# Mutants of a nanobody designed against 2-deoxy-D-gluconate 3-dehydrogenase

The target is a bacterial 2-deoxy-D-gluconate 3-dehydrogenase.

Target sequence: MRPDDISPLPLRGGAGGDTASKSGIGGLTKLLACEWAAKGINVNAIAPGYIATNNTAALQADETRNRQIMDRIPAARWGDPQDLGGAAVFLASDAAAYVQGHILAVDGGWLAR

Starting nanobody sequence: EVQLVESGGGLVQPGRSLTLSCAASGFTFSDYEIGWYRQAPGKQRELVAAIFIDILASADSVKGRFTISRDNAKNSIYLQMNSLRPEDTALYYCAIEKLRTEDGELVLSPTYWGQGTQVTVSS

Folding the sequences together gives this model.
Amino acid sequence: MRPDDISPLPLRGGAGGDTASKSGIGGLTKLLACEWAAKGINVNAIAPGYIATNNTAALQADETRNRQIMDRIPAARWGDPQDLGGAAVFLASDAAAYVQGHILAVDGGWLAR
Amino acid sequence: EVQLVESGGGLVQPGRSLTLSCAASGFTFSDYEIGWYRQAPGKQRELVAAIFIDILASADSVKGRFTISRDNAKNSIYLQMNSLRPEDTALYYCAIEKLRTEDGELVLSPTYWGQGTQVTVSS
């Protein structure tokens, strides 16, 4: 009897990249990329920053927290869900044919600071 | 009741594009991962593309031509298929996925299937 039923991971957070959450996704991405490459499956991930969504609406409305976040984003704005779309298209494209096991940050520079 | 309903299939000429849609209902869509599979005549179902968390997986045979995307607000997952070839002719399914450990390796384990939508690429 197999004891491990690894359930789907929780939905990625609407509040943007938690450091612990990003570390877990990164490890899973690399593991899957290594294991599935021989099966002809390409695996990469996107690490979003702070994205303006319904899930982050309360945080956006909190003047103090919003200011703290905005001050730490070099691009000086919340991301938009469409900011993630181009990264997904790139990673799925022929331009990324030799990109395997990569975690692409789309975060307005959050992680670069 | 859990439902996955695929749409957007049809007959198209080689080199053209189609967008497949998978509408989900009867469960908390944002808690589950969903992928696209296909089954060509006489073949087993094979993974085409999956998106789970922010991880993108796609078969090398469709990379550069097919793009998976997810819209949690519409409880939907999409497959944009460009530069279609006769080899892409198949019944296309979306499926709810689990990651499971089998013999020390992680595998995708589809647990619930839609009914499928037919894509036929022919002159």

All structures, and all judgements of whether a mutation strengthens, weakens or preserves binding, are computed rather than measured.

## E97L and D103Q

The E97L/D103Q mutant is predicted to bind less tightly than the parent, meaning the best design so far, which stays in place until a mutant improves on it. Neither original CDR3 residue has a steady target contact, and the mutant cannot be placed reliably, so the contacts leave the loss unexplained.

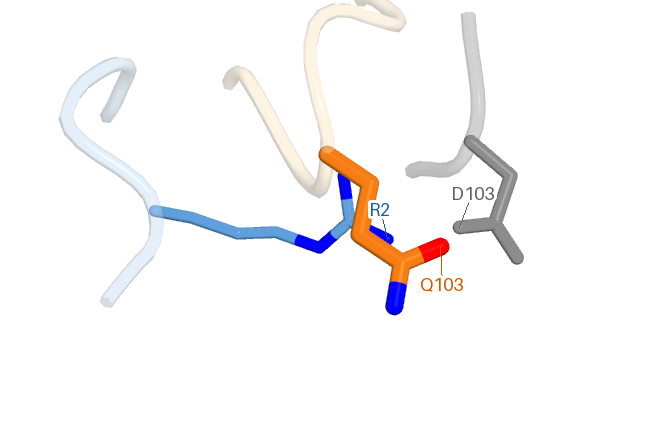
D103Q is overlaid on the parent's pose near target R2, with the old side chain gray, the new one orange and the target blue. Throughout, dashed lines are the polar contacts of just the one model drawn; the text counts only contacts that most of the models share.

## A57K

With A57K, the binder's modelled hold on the target loosens. In the parent, A57 of CDR2 rests against target W36, whereas the mutant has no dependable pose. A long, charged lysine probably fits poorly where a methyl group meets an aromatic ring.

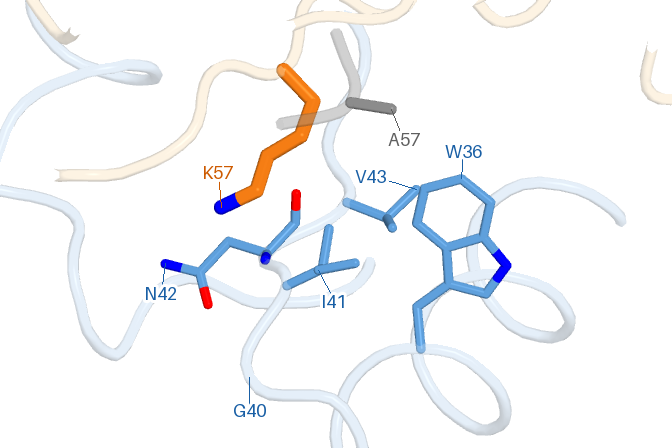
A57K is shown with target W36 and G40 to V43.

## I51Y and I53K

Predicted affinity following I51Y and I53K turns out lower. Within CDR2, I51 only grazes target R12, while I53 lies against target L9, R12 and I25 and hydrogen-bonds to R12 through its backbone. The mutant's placement is uncertain. Lysine beside arginine may be unfavorable, but the bulk of tyrosine could also matter.

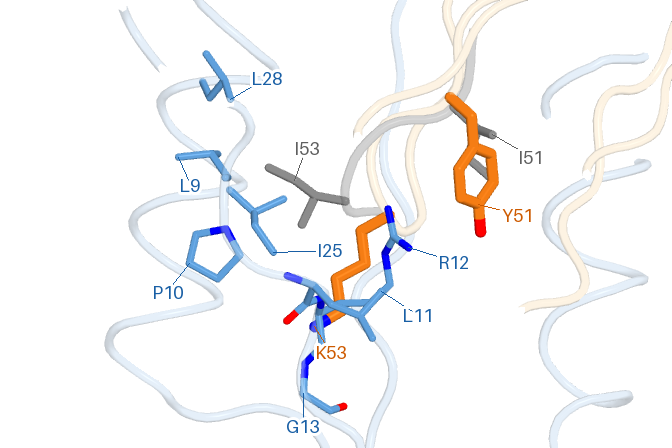
I51Y and I53K are overlaid on the parent's pose near target L9, R12 and I25.

## I55Y and E105D

Owing to I55Y and E105D, the modelled complex weakens. I55 of CDR2 nestles against I25 and L28 on a target helix, and E105 of CDR3 forms a salt bridge with target K39. No reliable pose emerges for the mutant. Tyrosine may crowd the helix, or the shorter aspartate may reach the lysine less easily.

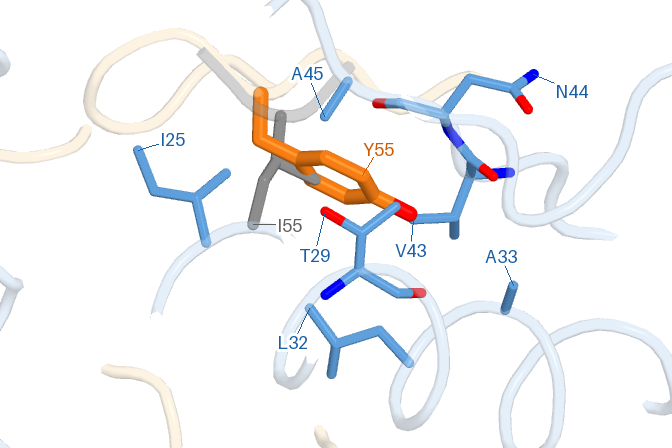
I55Y is overlaid on the parent's pose near target I25, T29 and L32.

## D54T and S58L

Compared with the parent, the binder carrying D54T and S58L shows a large gain in predicted affinity, and it becomes the new parent. Both CDR2 positions keep their backbone hydrogen bonds to a target strand, at I46 and N42 respectively. T54 gives up aspartate's salt bridge with target R12 but still touches target P48, and adds packing against target I46 and another hydrogen bond to its backbone. L58 gains a nonpolar contact with target A92.

Elsewhere, binder I55 reaches target A45 and binder K63 bonds to the backbone of target A96, while binder I53 loses its bond to target R12. Closer packing along the strand plausibly outweighs the lost charge pair, although neither mutation can be credited alone.

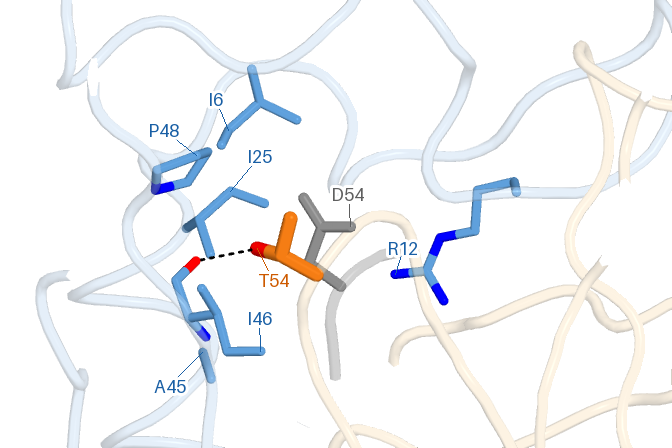
D54T is shown with target R12, I46 and P48.

## E33W

E33W is worth a look because it improves predicted binding, and it is carried forward. The CDR1 glutamate only brushes target L9 and L11, whereas tryptophan settles against target L32, a nonpolar surface that probably suits a ring better than a charge. The pose also shifts. Binder L56, T67 and L106 gain contacts with target A88, A92 and E35 respectively, while binder L47, F52 and I53 lose theirs with target I41, W36 and L11.

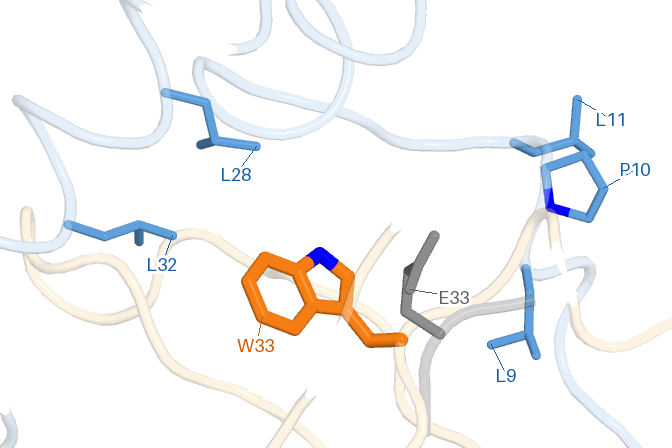
E33W is shown with target L9, L11, L28 and L32.

## L56K

The L56K mutant is predicted to bind far less tightly than the parent. L56 of CDR2 pairs its backbone with target N44 and sets its side chain against target A88. The lysine mutant cannot be positioned with confidence, perhaps because burying a charge at this nonpolar site is costly.

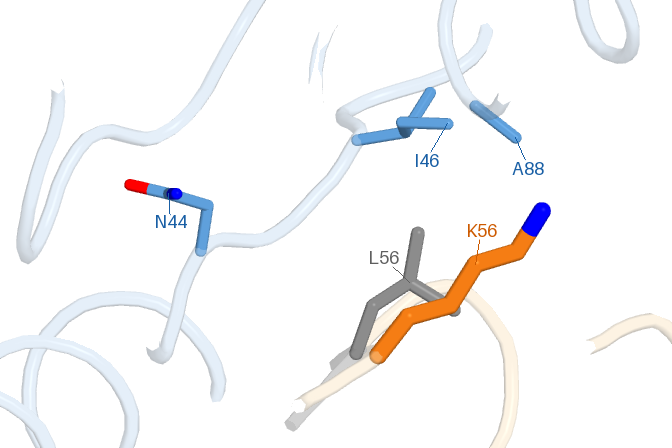
L56K is overlaid on the parent's pose near target N44, I46 and A88.

## F52Y and K98R

With F52Y and K98R, the computed hold on the target is neither tighter nor looser, so the parent stays. Either ring at CDR2 position 52 leans on target L28, suggesting that the added hydroxyl matters little. In CDR3, K98 has only a glancing contact with target L11 to lose, and R98 finds no steady partner.

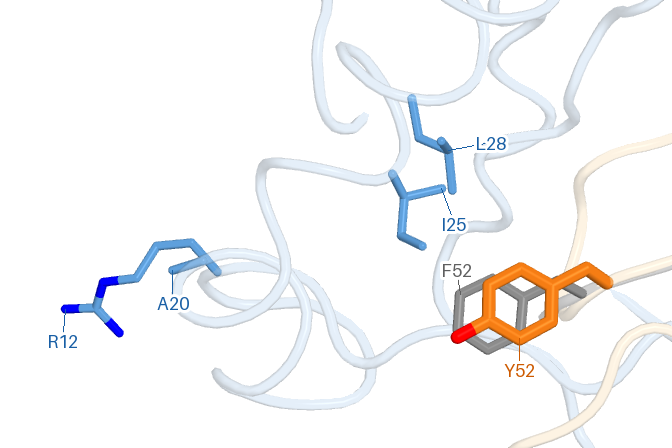
F52Y is shown with target R12, A20, I25 and L28.

## Y32L

Predicted affinity following Y32L turns out much lower. Y32 of CDR1 has no persistent target contact and the mutant has no trustworthy pose, so contacts do not explain the result. The ring may instead support the shape of the binder's own loops.

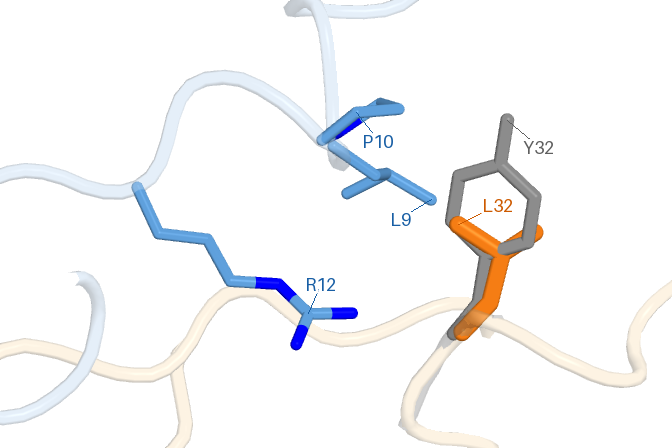
Y32L is overlaid on the parent's pose near target L9, P10 and R12.

## L108Y and Y112F

After L108Y and Y112F, the modelled complex stays about as strong as before, and neither CDR3 mutation is kept. Position 108 loses its contact with target W36, and position 112 has no steady contact in either form. As the pose shifts, binder T67 and L99 also lose packing, while binder L47 meets target I41 and binder K63 meets target S93 and A96. These changes may offset one another.

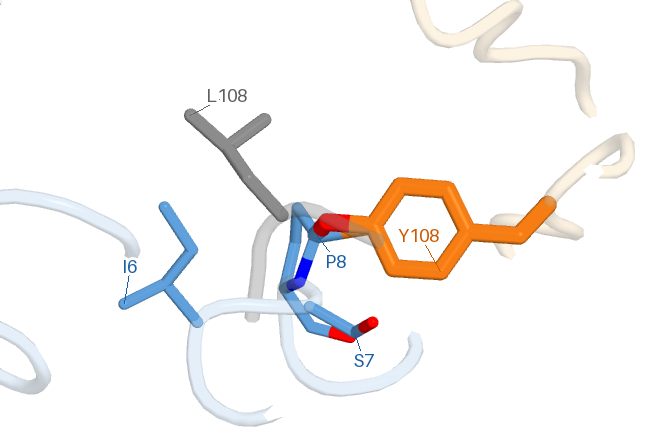
L108Y is shown near target I6, S7 and P8, with the parent overlaid on the new pose.

## T54V and L56I

Compared with the parent, the binder carrying T54V and L56I shows a loss of predicted affinity. Both backbone pairings survive a shift in pose, and binder A57 and K63 gain contacts. However, V54, which lacks a hydroxyl, loses the additional hydrogen bond to target I46 and the contact with target P48, while I56 no longer reaches target A88. Either mutation could be responsible.

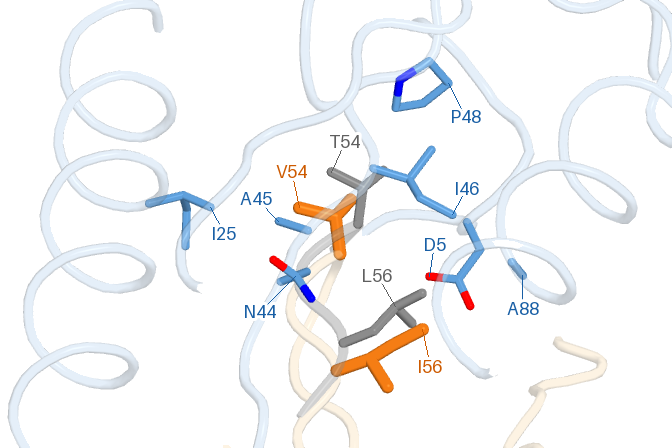
T54V and L56I are shown with target N44, I46, P48 and A88.

## L56W and A59H

The pair L56W and A59H merits attention because it impairs predicted binding. W56 keeps the backbone bond to target N44 and touches target A45, I46 and L91 as well as A88. H59, like the alanine it replaces, only skims the region around target G40. The pose shifts, possibly to accommodate the larger side chains, and the broader contact does not yield a better design.

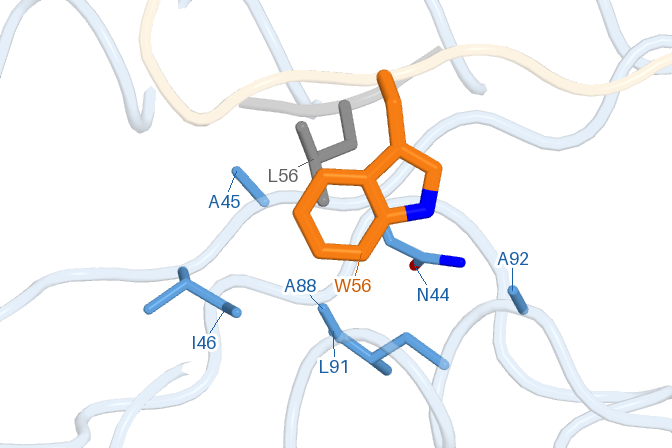
L56W is shown with target N44, A45, I46, A88 and L91.

## L56I

The L56I single mutant is expected to bind far less tightly than the parent. In a shifted pose, position 56 loses its contacts with target N44 and A88, binder I53 leaves target I25, and the salt bridge from binder E105 to target K39 breaks. Isoleucine matches leucine in size but branches nearer the backbone, so shape appears to matter here. The milder loss alongside T54V suggests that the cost depends on neighboring residues.

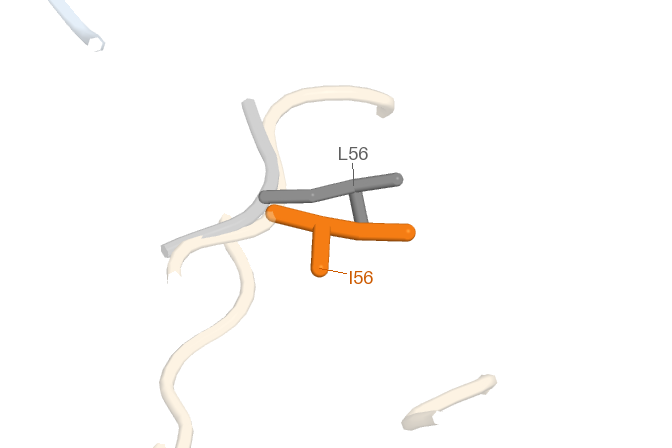
L56I is shown with the parent overlaid on the new pose and no target residue close enough to draw.

## L56V and L58H

With L56V and L58H, the modelled hold becomes much looser. The parent's leucines cover target A88 and A92 while their backbones pair with the target strand, and the mutant has no credible pose. A short, branched valine and a more polar histidine may cover these alanines poorly, though their effects cannot be separated.

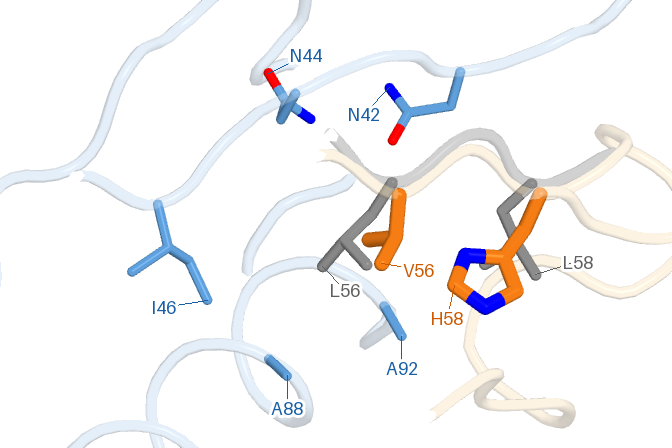
L56V and L58H are overlaid on the parent's pose near target N42, N44, A88 and A92.

## F52I and T101F

Computed affinity following F52I and T101F turns out lower. Position 52 trades its packing against target L28 for a faint contact with target L9. In CDR3, F101 merely grazes target M1, where threonine had no steady partner. Binder I53 gains target L11, and binder L106 loses its packing against target E35. Removing the ring at 52 is a plausible cause, but it is not tested alone.

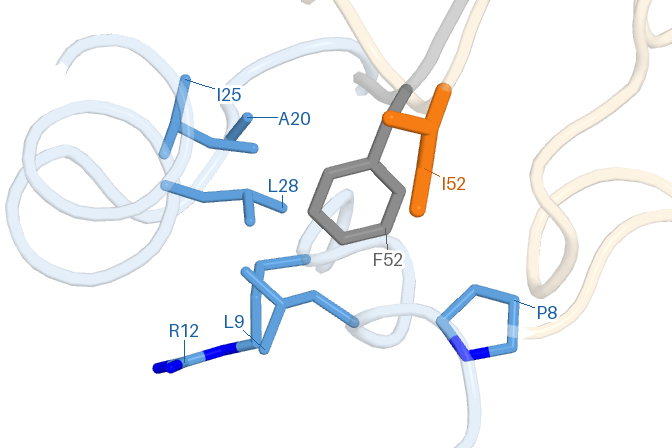
F52I is shown with target L9, I25 and L28.

## E105L and T111N

After E105L and T111N, the complex keeps roughly its predicted strength, and the parent is retained. L105 forfeits the salt bridge with target K39 and only brushes target L11 and E35, while position 111 of CDR3 loses a marginal contact with target M1. The salt bridge thus seems dispensable, although in the shifted pose new contacts from binder L47 and K63 to target I41 and A96 may compensate.

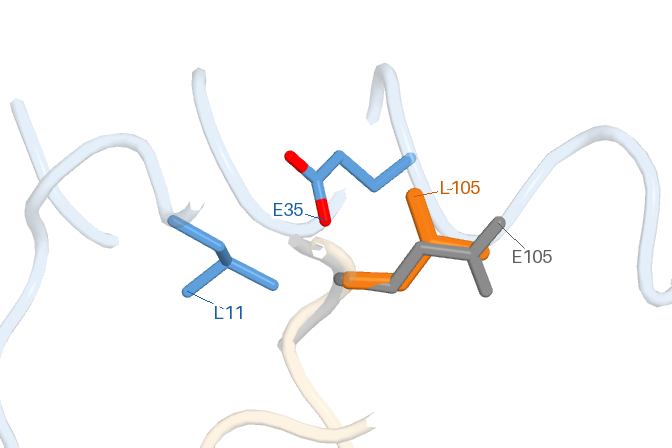
E105L is shown near target L11 and E35, with the parent overlaid on the new pose.

## I55T

Compared with the parent, the binder carrying I55T shows a large loss of predicted affinity. Isoleucine sits against target I25 and L28, whereas the mutant cannot be placed reliably. Threonine is similarly branched but smaller and polar. Together with the loss in the mutant containing I55Y, this suggests that the site prefers a medium-sized aliphatic side chain.

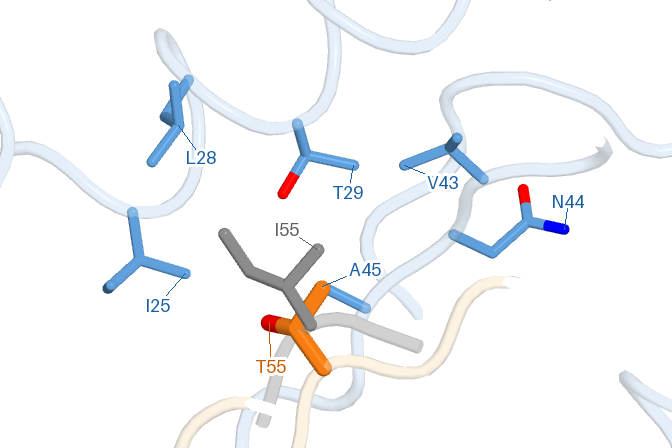
I55T is overlaid on the parent's pose near target I25, L28 and A45.

## L58Y and K98R

The pair L58Y and K98R is of interest because it severely impairs predicted binding. In the parent, L58 bonds to target N42 and rests on target A92, while K98 scarcely meets target L11. The mutant's pose is unresolved. Since K98R is tolerated alongside F52Y, crowding by Y58 is a reasonable suspicion, but no mutant isolates it.

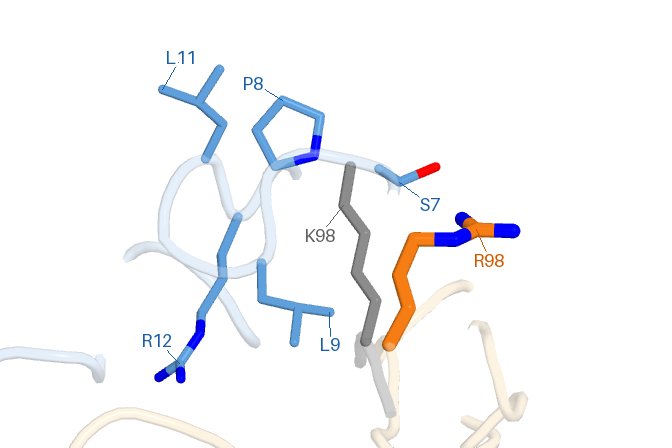
K98R is overlaid on the parent's pose near target L9, L11 and R12.

## T101R and V107I

The T101R/V107I mutant is predicted to bind more tightly than the parent, and both CDR3 mutations are kept. Where T101 has no steady contact, R101 forms a salt bridge with E35 on a target helix. Position 107 touches target W36 and K39 only lightly in either form. The new charge pair offers a possible explanation, though a contribution from I107 cannot be excluded.

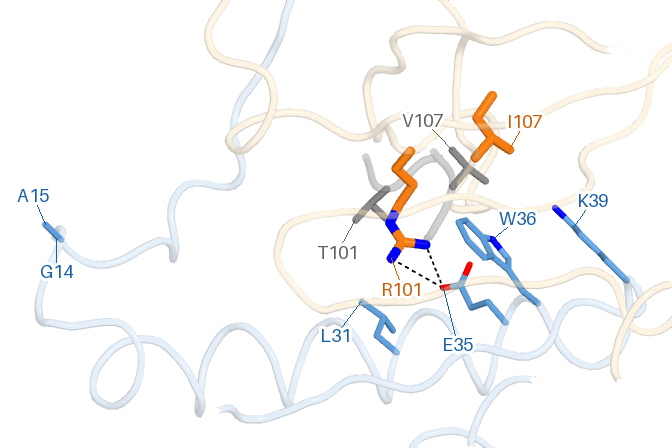
T101R and V107I are shown with target L31, E35, W36 and K39.

## D54T, S58L, E33W, T101R and V107I together

The best design overall carries these five mutations. It is predicted to bind far better than the starting nanobody, and its interface is modelled with confidence.

Final sequence: EVQLVESGGGLVQPGRSLTLSCAASGFTFSDYWIGWYRQAPGKQRELVAAIFITILALADSVKGRFTISRDNAKNSIYLQMNSLRPEDTALYYCAIEKLRREDGELILSPTYWGQGTQVTVSS

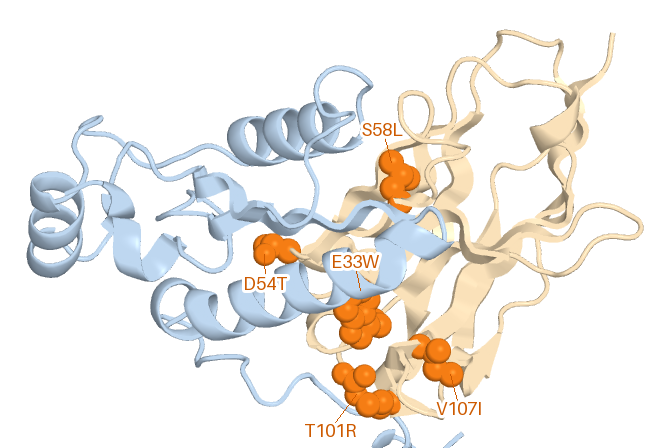
The final complex is shown with the target pale blue, the binder pale orange and the side chains that differ from the start as orange spheres.

The predictions favor a binder whose CDR2 runs along the target strand, with the backbones of binder T54, L56, L58 and framework D60 bonded to target I46, N44, N42 and G40. The preferred side chains are threonine at 54, isoleucine at 55 against target I25 and L28, and leucines at 56 and 58 against target A88 and A92. Framework K63, G64 and T67 extend this surface.

On the helix bearing target L32, E35 and W36, the predictions favor nonpolar cover from binder W33, L99 and L106, with arginine at 101 facing the glutamate. They also favor keeping binder Y32 and probably an aromatic ring at 52, while 105 and 108 appear more tolerant. The changes they argue against lie mostly in CDR2: lysine at 56 or 57, a small polar residue at 55, branching near the backbone at 56 and, less certainly, aromatic bulk at 55, 56 or 58.